Side-chain replacements in a nanobody against a DUF2452 protein

The target was a DUF2452 domain-containing protein from Gammaproteobacteria: MTNKTKNNSLLPYGTSSSAPAIKLPDLKLFHSERGSIARNYFENAAELLNKEFNELKELSQLNDIVYGASYNFVPRVGQKYHLYQKEDGSYLLSMIENWKTYKFLASVTYTADSVWKRS

The starting binder was a nanobody (VHH): ELQLVESGGGLVQAGGSLTVSCAASGFTLSATTNGWSRQAPGKERELVAGINFFGNTYYADTVKGRFTISRDNAKNTLYLQMNSLKPEDTAMYYCARADPKGSLRLGDFDYWGQGTQVTVSG

Co-folded model of the target and the binder:
């Protein structure tokens, strides 16, 4: 695979009828009378993978926002911070809870992996 | 490839309840900001309800306490549960998507479905 500046491999395989997701191959066993009882196992496993992939997409989007926010402190692992939106649409990250000047969006926690998570 | 398909509209008597649905394809609904707008004949389009990427919700004053917006991540589907319906709720209801960084304002939505008609008699 040649180098890519944008990773399109994050696009999901299909696992549901309504979203791009992880999809099972169309195996003969799923159509046989004897083998079809195993379908639930494989469908449930594929659904779990799809759920995890969607959660990863959500987590990556959260980190894009939080790393784009303004703050003047060094985050500490395990510490909770509060994300706000200013009137111009830009983001602030703050130690101040219930800061009425700005619109509160979410509380987030900094982790050892340098990944922000919803608190 | 992006699609938003509304369903569940219909005729309902005043005081009744109805749920409209919006199936999204081509993108992950929960990684965006989503909303419902409505437009009655001769009126401007109105943002009825919204849910942003963070889960913060918005409701127009005319529907607060009666309508509930929700998302089902497993089905990639947006819902609007409408209770205590009134004749003035009669409108075409549109599902919409916005960038996750967008505010819950009508102008922030960049893609709309074709709509589903809700008619409240009575």
């Amino acid at each position: 695979m040649t180098n890519k500046t944008k990773n399109n491999s994050l696009l999901p395989y299909g696992t549901s009828s309504s979203a791009p997701a992880i999809k099972l191959p169309d195996l003969k066993l799923f159509h046989s009378e004897r083998g079809s009882i195993a379908r639930n196992y494989f469908e449930n496993a594929a659904e779990l993978l799809n759920k995890e992939f969607n959660e990863l997409k959500e987590l990556s989007q959260l980190n894009d926002i939080v790393y784009g926010a303004s703050y003047n402190f060094v985050p500490r692992v395990g510490q909770k911070y509060h994300l706000y939106q200013k009137e111009d649409g830009s983001y602030l990250l703050s130690m101040i809870e219930n800061w009425k000047t700005y619109k509160f969006l979410a509380s987030v926690t900094y982790t050892a992996d340098s990944v922000w998570k919803r608190s | 490839e992006l699609q938003l398909v509304e369903s569940g509209g219909g005729l309902v008597q005043a005081g009744g309840s109805l749920t409209v649905s919006c199936a999204a394809s081509g993108f992950t609904l929960s990684a965006t900001t989503n909303g419902w707008s409505r437009q009655a004949p001769g009126k401007e389009r109105e943002l009825v309800a919204g849910i942003n990427f963070f889960g913060n919700t918005y409701y127009a004053d005319t529907v607060k306490g009666r309508f509930t917006i929700s998302r089902d991540n497993a089905k990639n589907t947006l819902y609007l549960q409408m209770n205590s319906l009134k004749p003035e709720d009669t409108a075409m209801y549109y599902c919409a998507r916005a960038d996750p960084k967008g505010s819950l304002r009508l102008g922030d939505f960049d893609y709309w479905g074709q709509g589903t008609q809700v008619t409240v008699s009575g």

The site combined a helical stretch of the target, from Asn54 to Ile65, with strand residues including Leu83, Tyr91, Leu105 and Arg118, and a loop around Ser18. Numbering runs sequentially along each chain and follows no antibody scheme. All structures and outcomes were computational estimates, and none was measured.

The first design changed binder phenylalanine 53 to asparagine, phenylalanine 54 to tryptophan and proline 100 to tyrosine. In CDR2, Phe53 had rested on target Glu58, Gln61, Leu62 and Ile65, and Phe54 on Leu62, Ile65, Leu83, Leu105 and Ala106. Pro100, in CDR3, had touched target Gln61. The combination was predicted to destabilize the complex. No reliable binding position emerged, and no single replacement could be blamed.

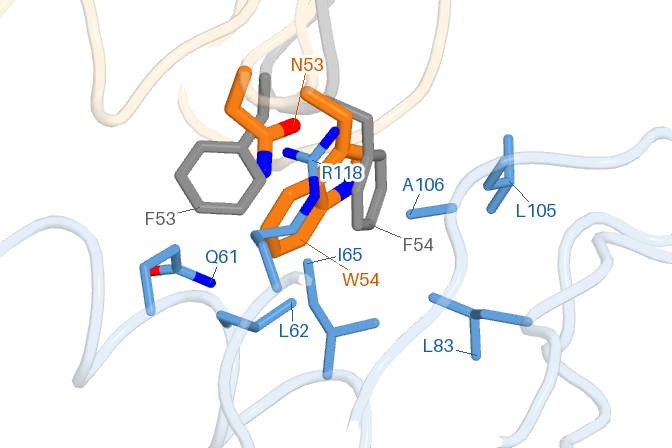
Phenylalanine 54 to tryptophan and phenylalanine 53 to asparagine are overlaid on the parent pose, with old side chains gray, new ones orange and target residues, including Leu62, Ile65 and Leu105, blue. Throughout, dashed lines are the polar contacts of just the one model drawn; a bond that most other predictions lack is treated as absent in the text.

Binder phenylalanine 54 to aspartate altered only the ring lying in that nonpolar patch of the target. This replacement was also predicted to destabilize the complex. The nanobody could not be placed with confidence, plausibly because burying a carboxylate among leucines strips away its water without supplying a polar partner.

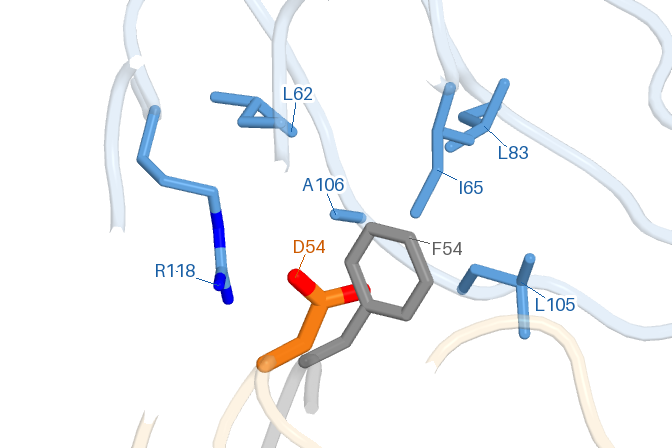
Phenylalanine 54 to aspartate is overlaid on the parent pose near target Leu62, Ile65, Leu83 and Leu105.

Leucine 29 to isoleucine changed a CDR1 residue with no consistent target contact. Predicted stability stayed about the same, and the parent sequence was kept. The pose shifted, but Ile29 found no lasting partner either, which probably explained the indifference.

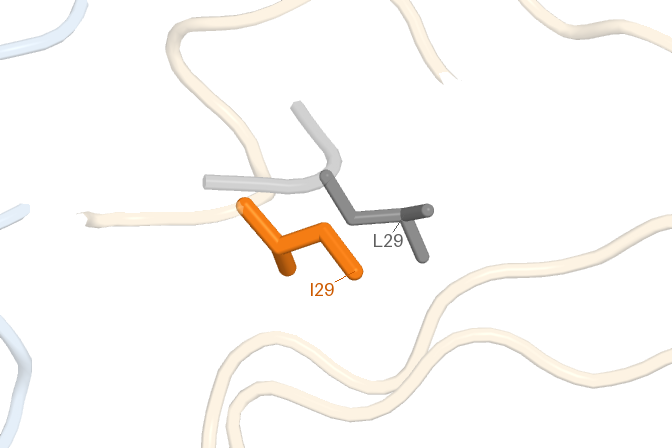
Leucine 29 to isoleucine is shown with no target residue near enough to draw.

The next design combined serine 30 to arginine, phenylalanine 53 to histidine and proline 100 to glycine. Binder Ser30 had hydrogen-bonded to target Glu58, while Phe53 and Pro100 had leaned on the same helix. The prediction was a destabilized complex. With no trustworthy pose, crowding at position 30, poorer nonpolar packing and a looser CDR3 all remained possible causes.

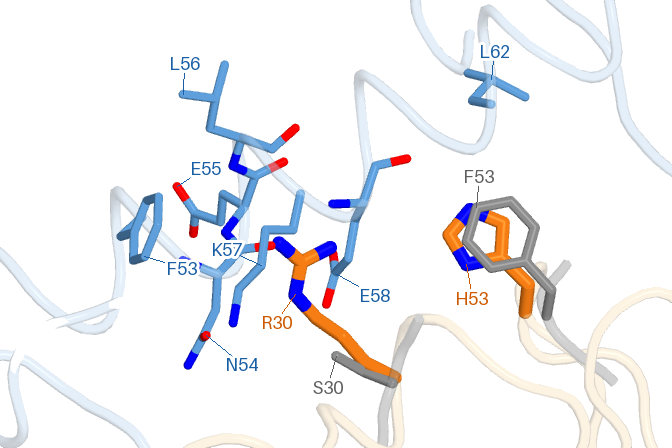
Phenylalanine 53 to histidine and serine 30 to arginine are overlaid on the parent pose near target Asn54, Lys57, Glu58 and Leu62.

Glycine 55 to arginine added a side chain at a CDR2 position that had made no regular contact. It was predicted to stabilize the complex greatly and entered the parent sequence. Arg55 formed a salt bridge with target Glu58 and lay against target Arg118, so the attraction apparently outweighed the nearby like charge. The pose also shifted: binder Asn73 reached target Asn54 and binder Phe53 gained a backbone hydrogen bond with Arg118, while the losses included binder Lys101's salt bridge to target Asp64.

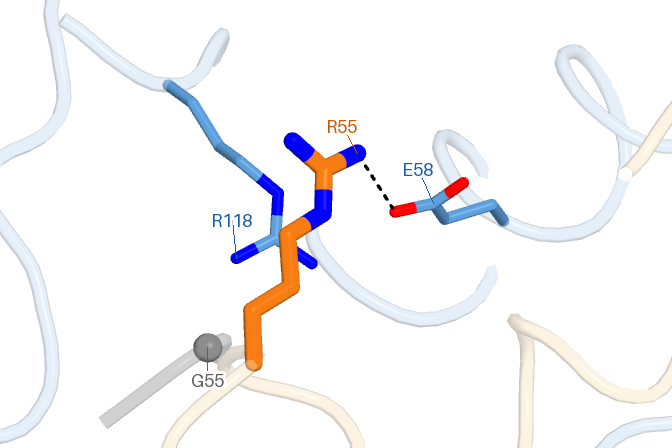
Glycine 55 to arginine is shown with target Glu58 and Arg118.

Threonine 28 to valine, lysine 101 to tryptophan and aspartate 110 to tyrosine came together. Binder Thr28 and Asp110 had hydrogen-bonded to target Asn54 and Tyr13, respectively, and Lys101 had rested on target Tyr91. A large destabilization was predicted. Val28 kept its packing without the hydrogen bond, Trp101 only grazed the target, and Tyr110 met target Leu11, while binder Arg97 and Asp99 left Tyr13. The new nonpolar surface probably failed to repay the lost polar contacts.

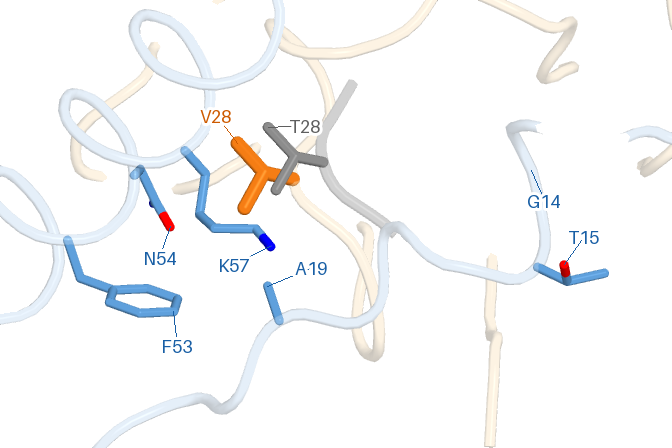
Threonine 28 to valine is shown near target Asn54 and Lys57.

Serine 30 to glycine removed the CDR1 hydroxyl at a position that hydrogen-bonded to target Glu58. This was predicted to destabilize the complex. Gly30 scarcely reached Glu58, and binder Asn73 stopped packing against target Asn54. The hydrogen bond therefore seemed useful, although glycine's flexibility may also have mattered.

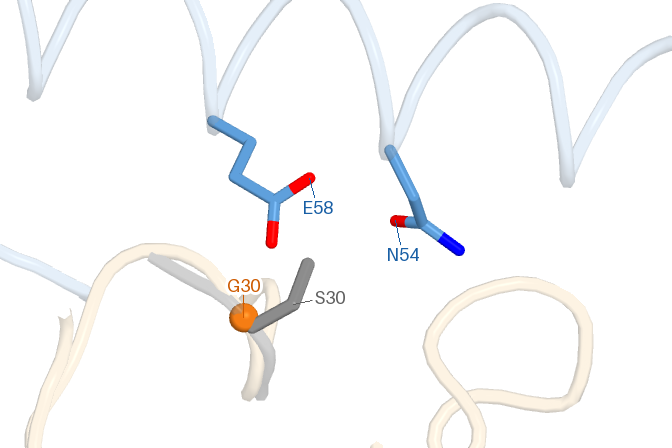
Serine 30 to glycine is shown with target Asn54 and Glu58.

Binder phenylalanine 54 to isoleucine put a branched side chain where the ring had touched target Ile65, Leu83 and Leu105. The complex was predicted to be strongly destabilized, and no dependable pose was found. Hydrophobicity alone appeared insufficient, suggesting that the patch suited the ring's reach and flat shape.

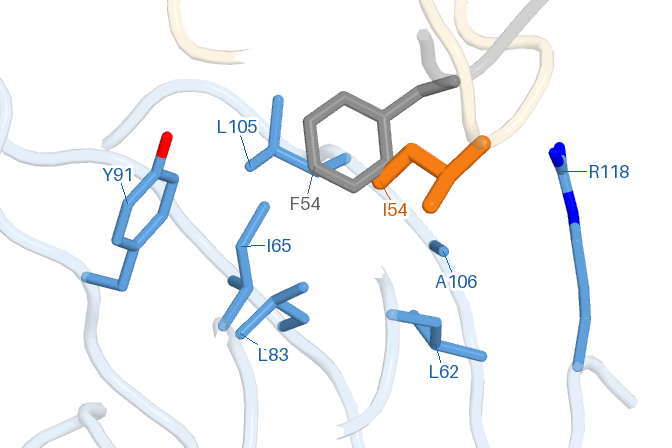
Phenylalanine 54 to isoleucine is shown near target Ile65, Leu83 and Leu105.

Another design changed phenylalanine 53 to methionine, arginine 97 to asparagine and aspartate 99 to tryptophan. Binder Phe53 had covered the target helix, Arg97 had touched target Leu11 and Tyr13, and Asp99 had also met Tyr13. Together these were predicted to destabilize the complex severely. The binding position became uncertain, perhaps because two contact regions were disturbed at once.

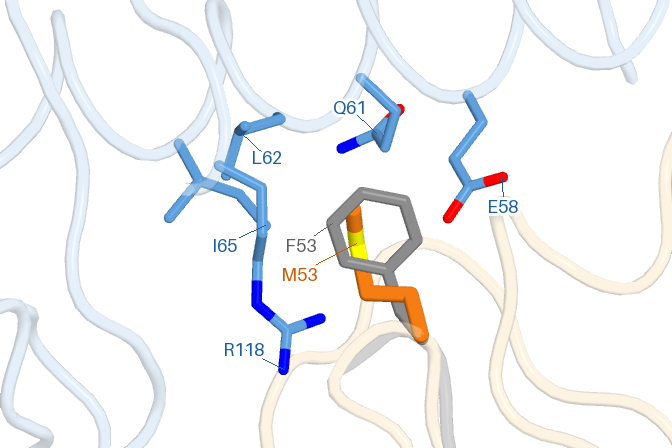
Phenylalanine 53 to methionine is shown near target Glu58, Gln61, Leu62 and Ile65.

Phenylalanine 54 to glycine was joined by aspartate 99 to glutamine and proline 100 to methionine. Binder Phe54 had occupied the nonpolar patch, both CDR3 residues had touched target Tyr13, and Pro100 had also met target Gln61. Here too, strong destabilization was predicted, without a convincing pose. Losing the ring was a likely contributor, given the single replacements at position 54.

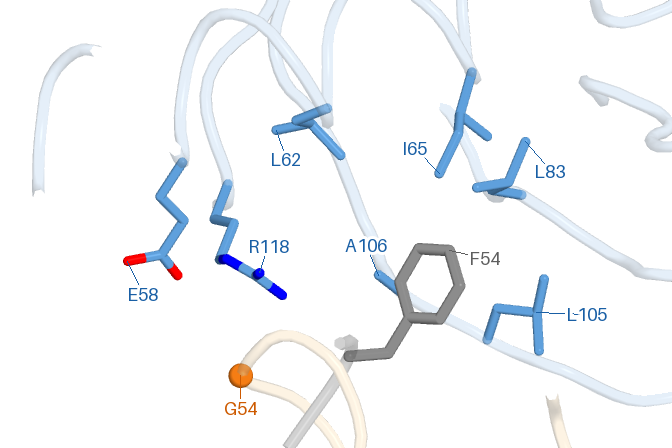
Phenylalanine 54 to glycine is overlaid on the parent pose near target Ile65, Leu83 and Leu105.

Next came alanine 31 to leucine, asparagine 56 to glutamine and lysine 101 to proline. Binder Ala31 had only brushed target Gly14, Lys57, Glu58 and Gln61, Asn56 had skimmed target Leu105, and Lys101 had lain against target Tyr91. This design was predicted to stabilize the complex and became the parent sequence. In a different pose, Leu31 packed against Lys57 and Glu58 and made a backbone hydrogen bond with Gln61. Gln56 rested on Leu105 and hydrogen-bonded to the backbone of target Phe104 and Leu105, while Pro101 met target Ile65. Longer side chains at 31 and 56 may have closed gaps, but the three contributions could not be separated.

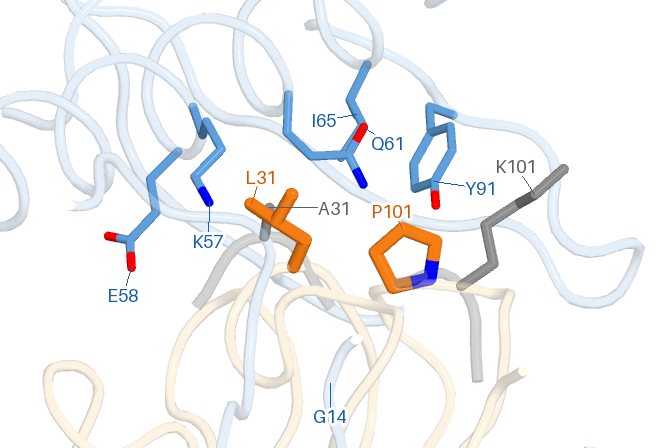
Alanine 31 to leucine and lysine 101 to proline are shown with target Lys57, Glu58, Gln61, Ile65 and Tyr91.

Leucine 31 to threonine, phenylalanine 53 to methionine and leucine 104 to lysine followed. Binder Leu31 and Phe53 had lain along the target helix, and Leu104 had grazed target Lys103. The set was predicted to destabilize the complex greatly. Thr31 and Met53 still touched the helix, but Met53 missed Glu58, Lys104 had no steady partner, and hydrogen bonds to target Ser18 and Leu105 were lost. Poorer packing or repulsion between the lysines could have contributed.

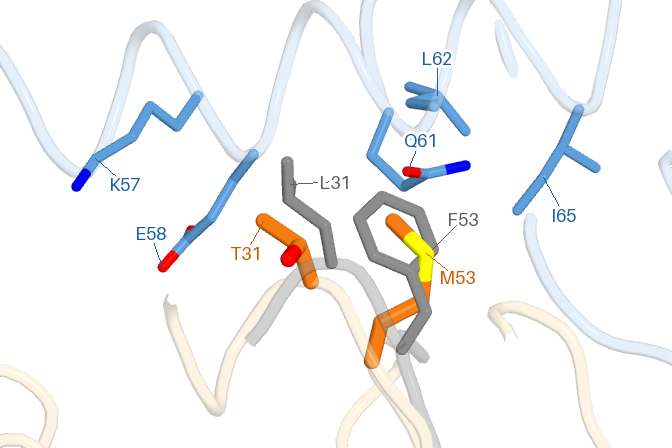
Phenylalanine 53 to methionine and leucine 31 to threonine are shown with target Lys57, Glu58, Gln61, Leu62 and Ile65.

Glycine 26 to aspartate accompanied leucine 31 to tyrosine and phenylalanine 53 to tyrosine. Binder Gly26 had shared a backbone hydrogen bond with target Ser18, and the other two had contacted the helix. The modelled complex was much less stable, and its geometry was unreliable. The larger, more polar tyrosines may have fitted the helix poorly, though the aspartate could not be excluded as a cause.

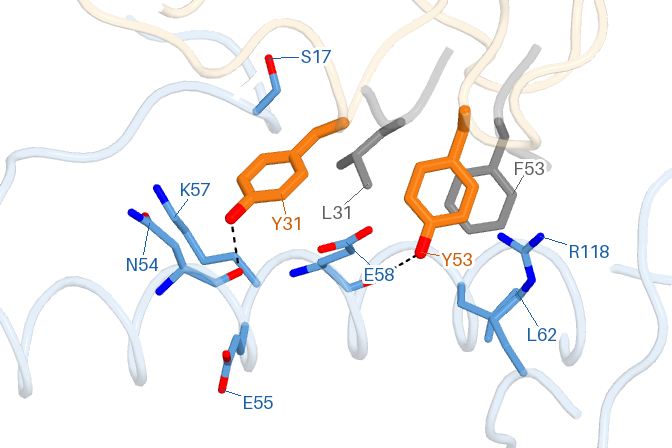
Leucine 31 to tyrosine and phenylalanine 53 to tyrosine are shown near target Lys57, Glu58 and Leu62.

Binder glycine 26 to serine changed only that backbone partner of target Ser18. Predicted stability was essentially unchanged, so the parent sequence stayed. In a shifted pose, Ser26 lightly touched target Thr15, Ser17 and Ser18 without the hydrogen bond, suggesting that this bond was dispensable.

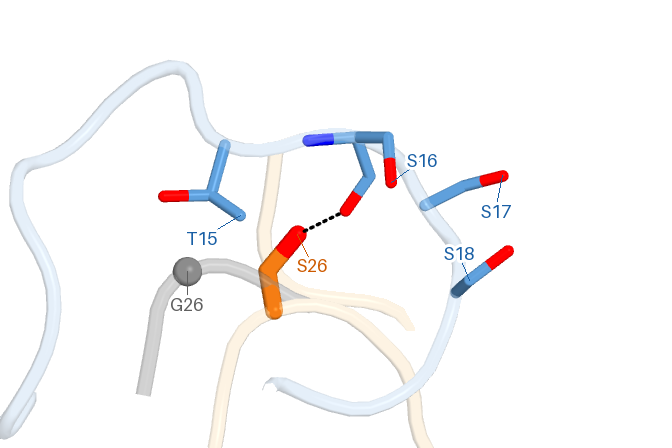
Glycine 26 to serine is shown with target Thr15, Ser16, Ser17 and Ser18.

Arginine 105 to tyrosine altered a CDR3 residue that had only skimmed target Glu87. It was predicted neither to stabilize nor to destabilize the complex appreciably, and was not kept. Tyr105 made no persistent contact, although binder Leu31 gained packing against target Gln61. The position was probably too peripheral to matter much.

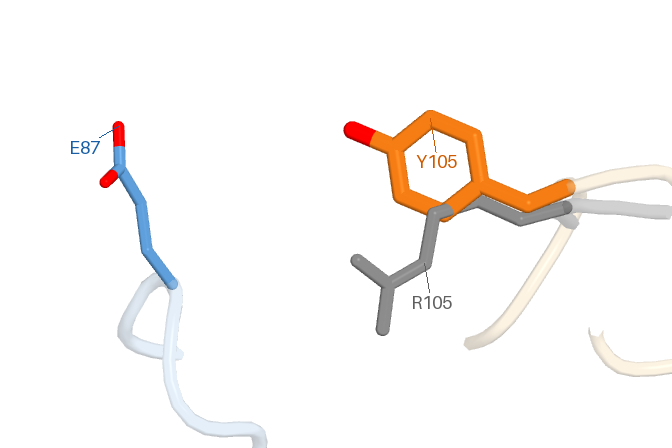
Arginine 105 to tyrosine is shown with target Glu87.

The best design overall carried alanine 31 to leucine, glycine 55 to arginine, asparagine 56 to glutamine and lysine 101 to proline. Its complex was predicted to be far more stable than the starting one, with moderate confidence in the modelled interface.

Its sequence was: ELQLVESGGGLVQAGGSLTVSCAASGFTLSLTTNGWSRQAPGKERELVAGINFFRQTYYADTVKGRFTISRDNAKNTLYLQMNSLKPEDTAMYYCARADPPGSLRLGDFDYWGQGTQVTVSG

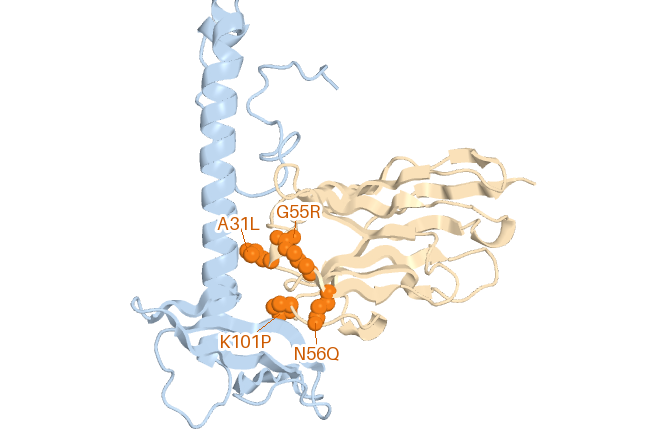
The whole complex is shown with the target pale blue, the binder pale orange and side chains that differ from the start as orange spheres.

The predictions favored a binder with phenylalanine at 54 against target Ile65, Leu83 and Leu105, and with Arg55 and Ser30 offering a positive charge and a hydroxyl to target Glu58. Single replacements supported each of these choices. Evidence from combined replacements also favored Phe53, Leu31 and Pro101 as nonpolar cover for the target helix, and Gln56 as an amide reaching the strand backbone. Binder positions 26, 29 and 105 tolerated the single replacements tried, without predicted gain. The predictions argued against an acidic or smaller aliphatic side chain at 54, removal of the hydroxyl at 30, and combinations that replaced Phe53 or gave up the hydrogen bonds of Thr28 and Asp110.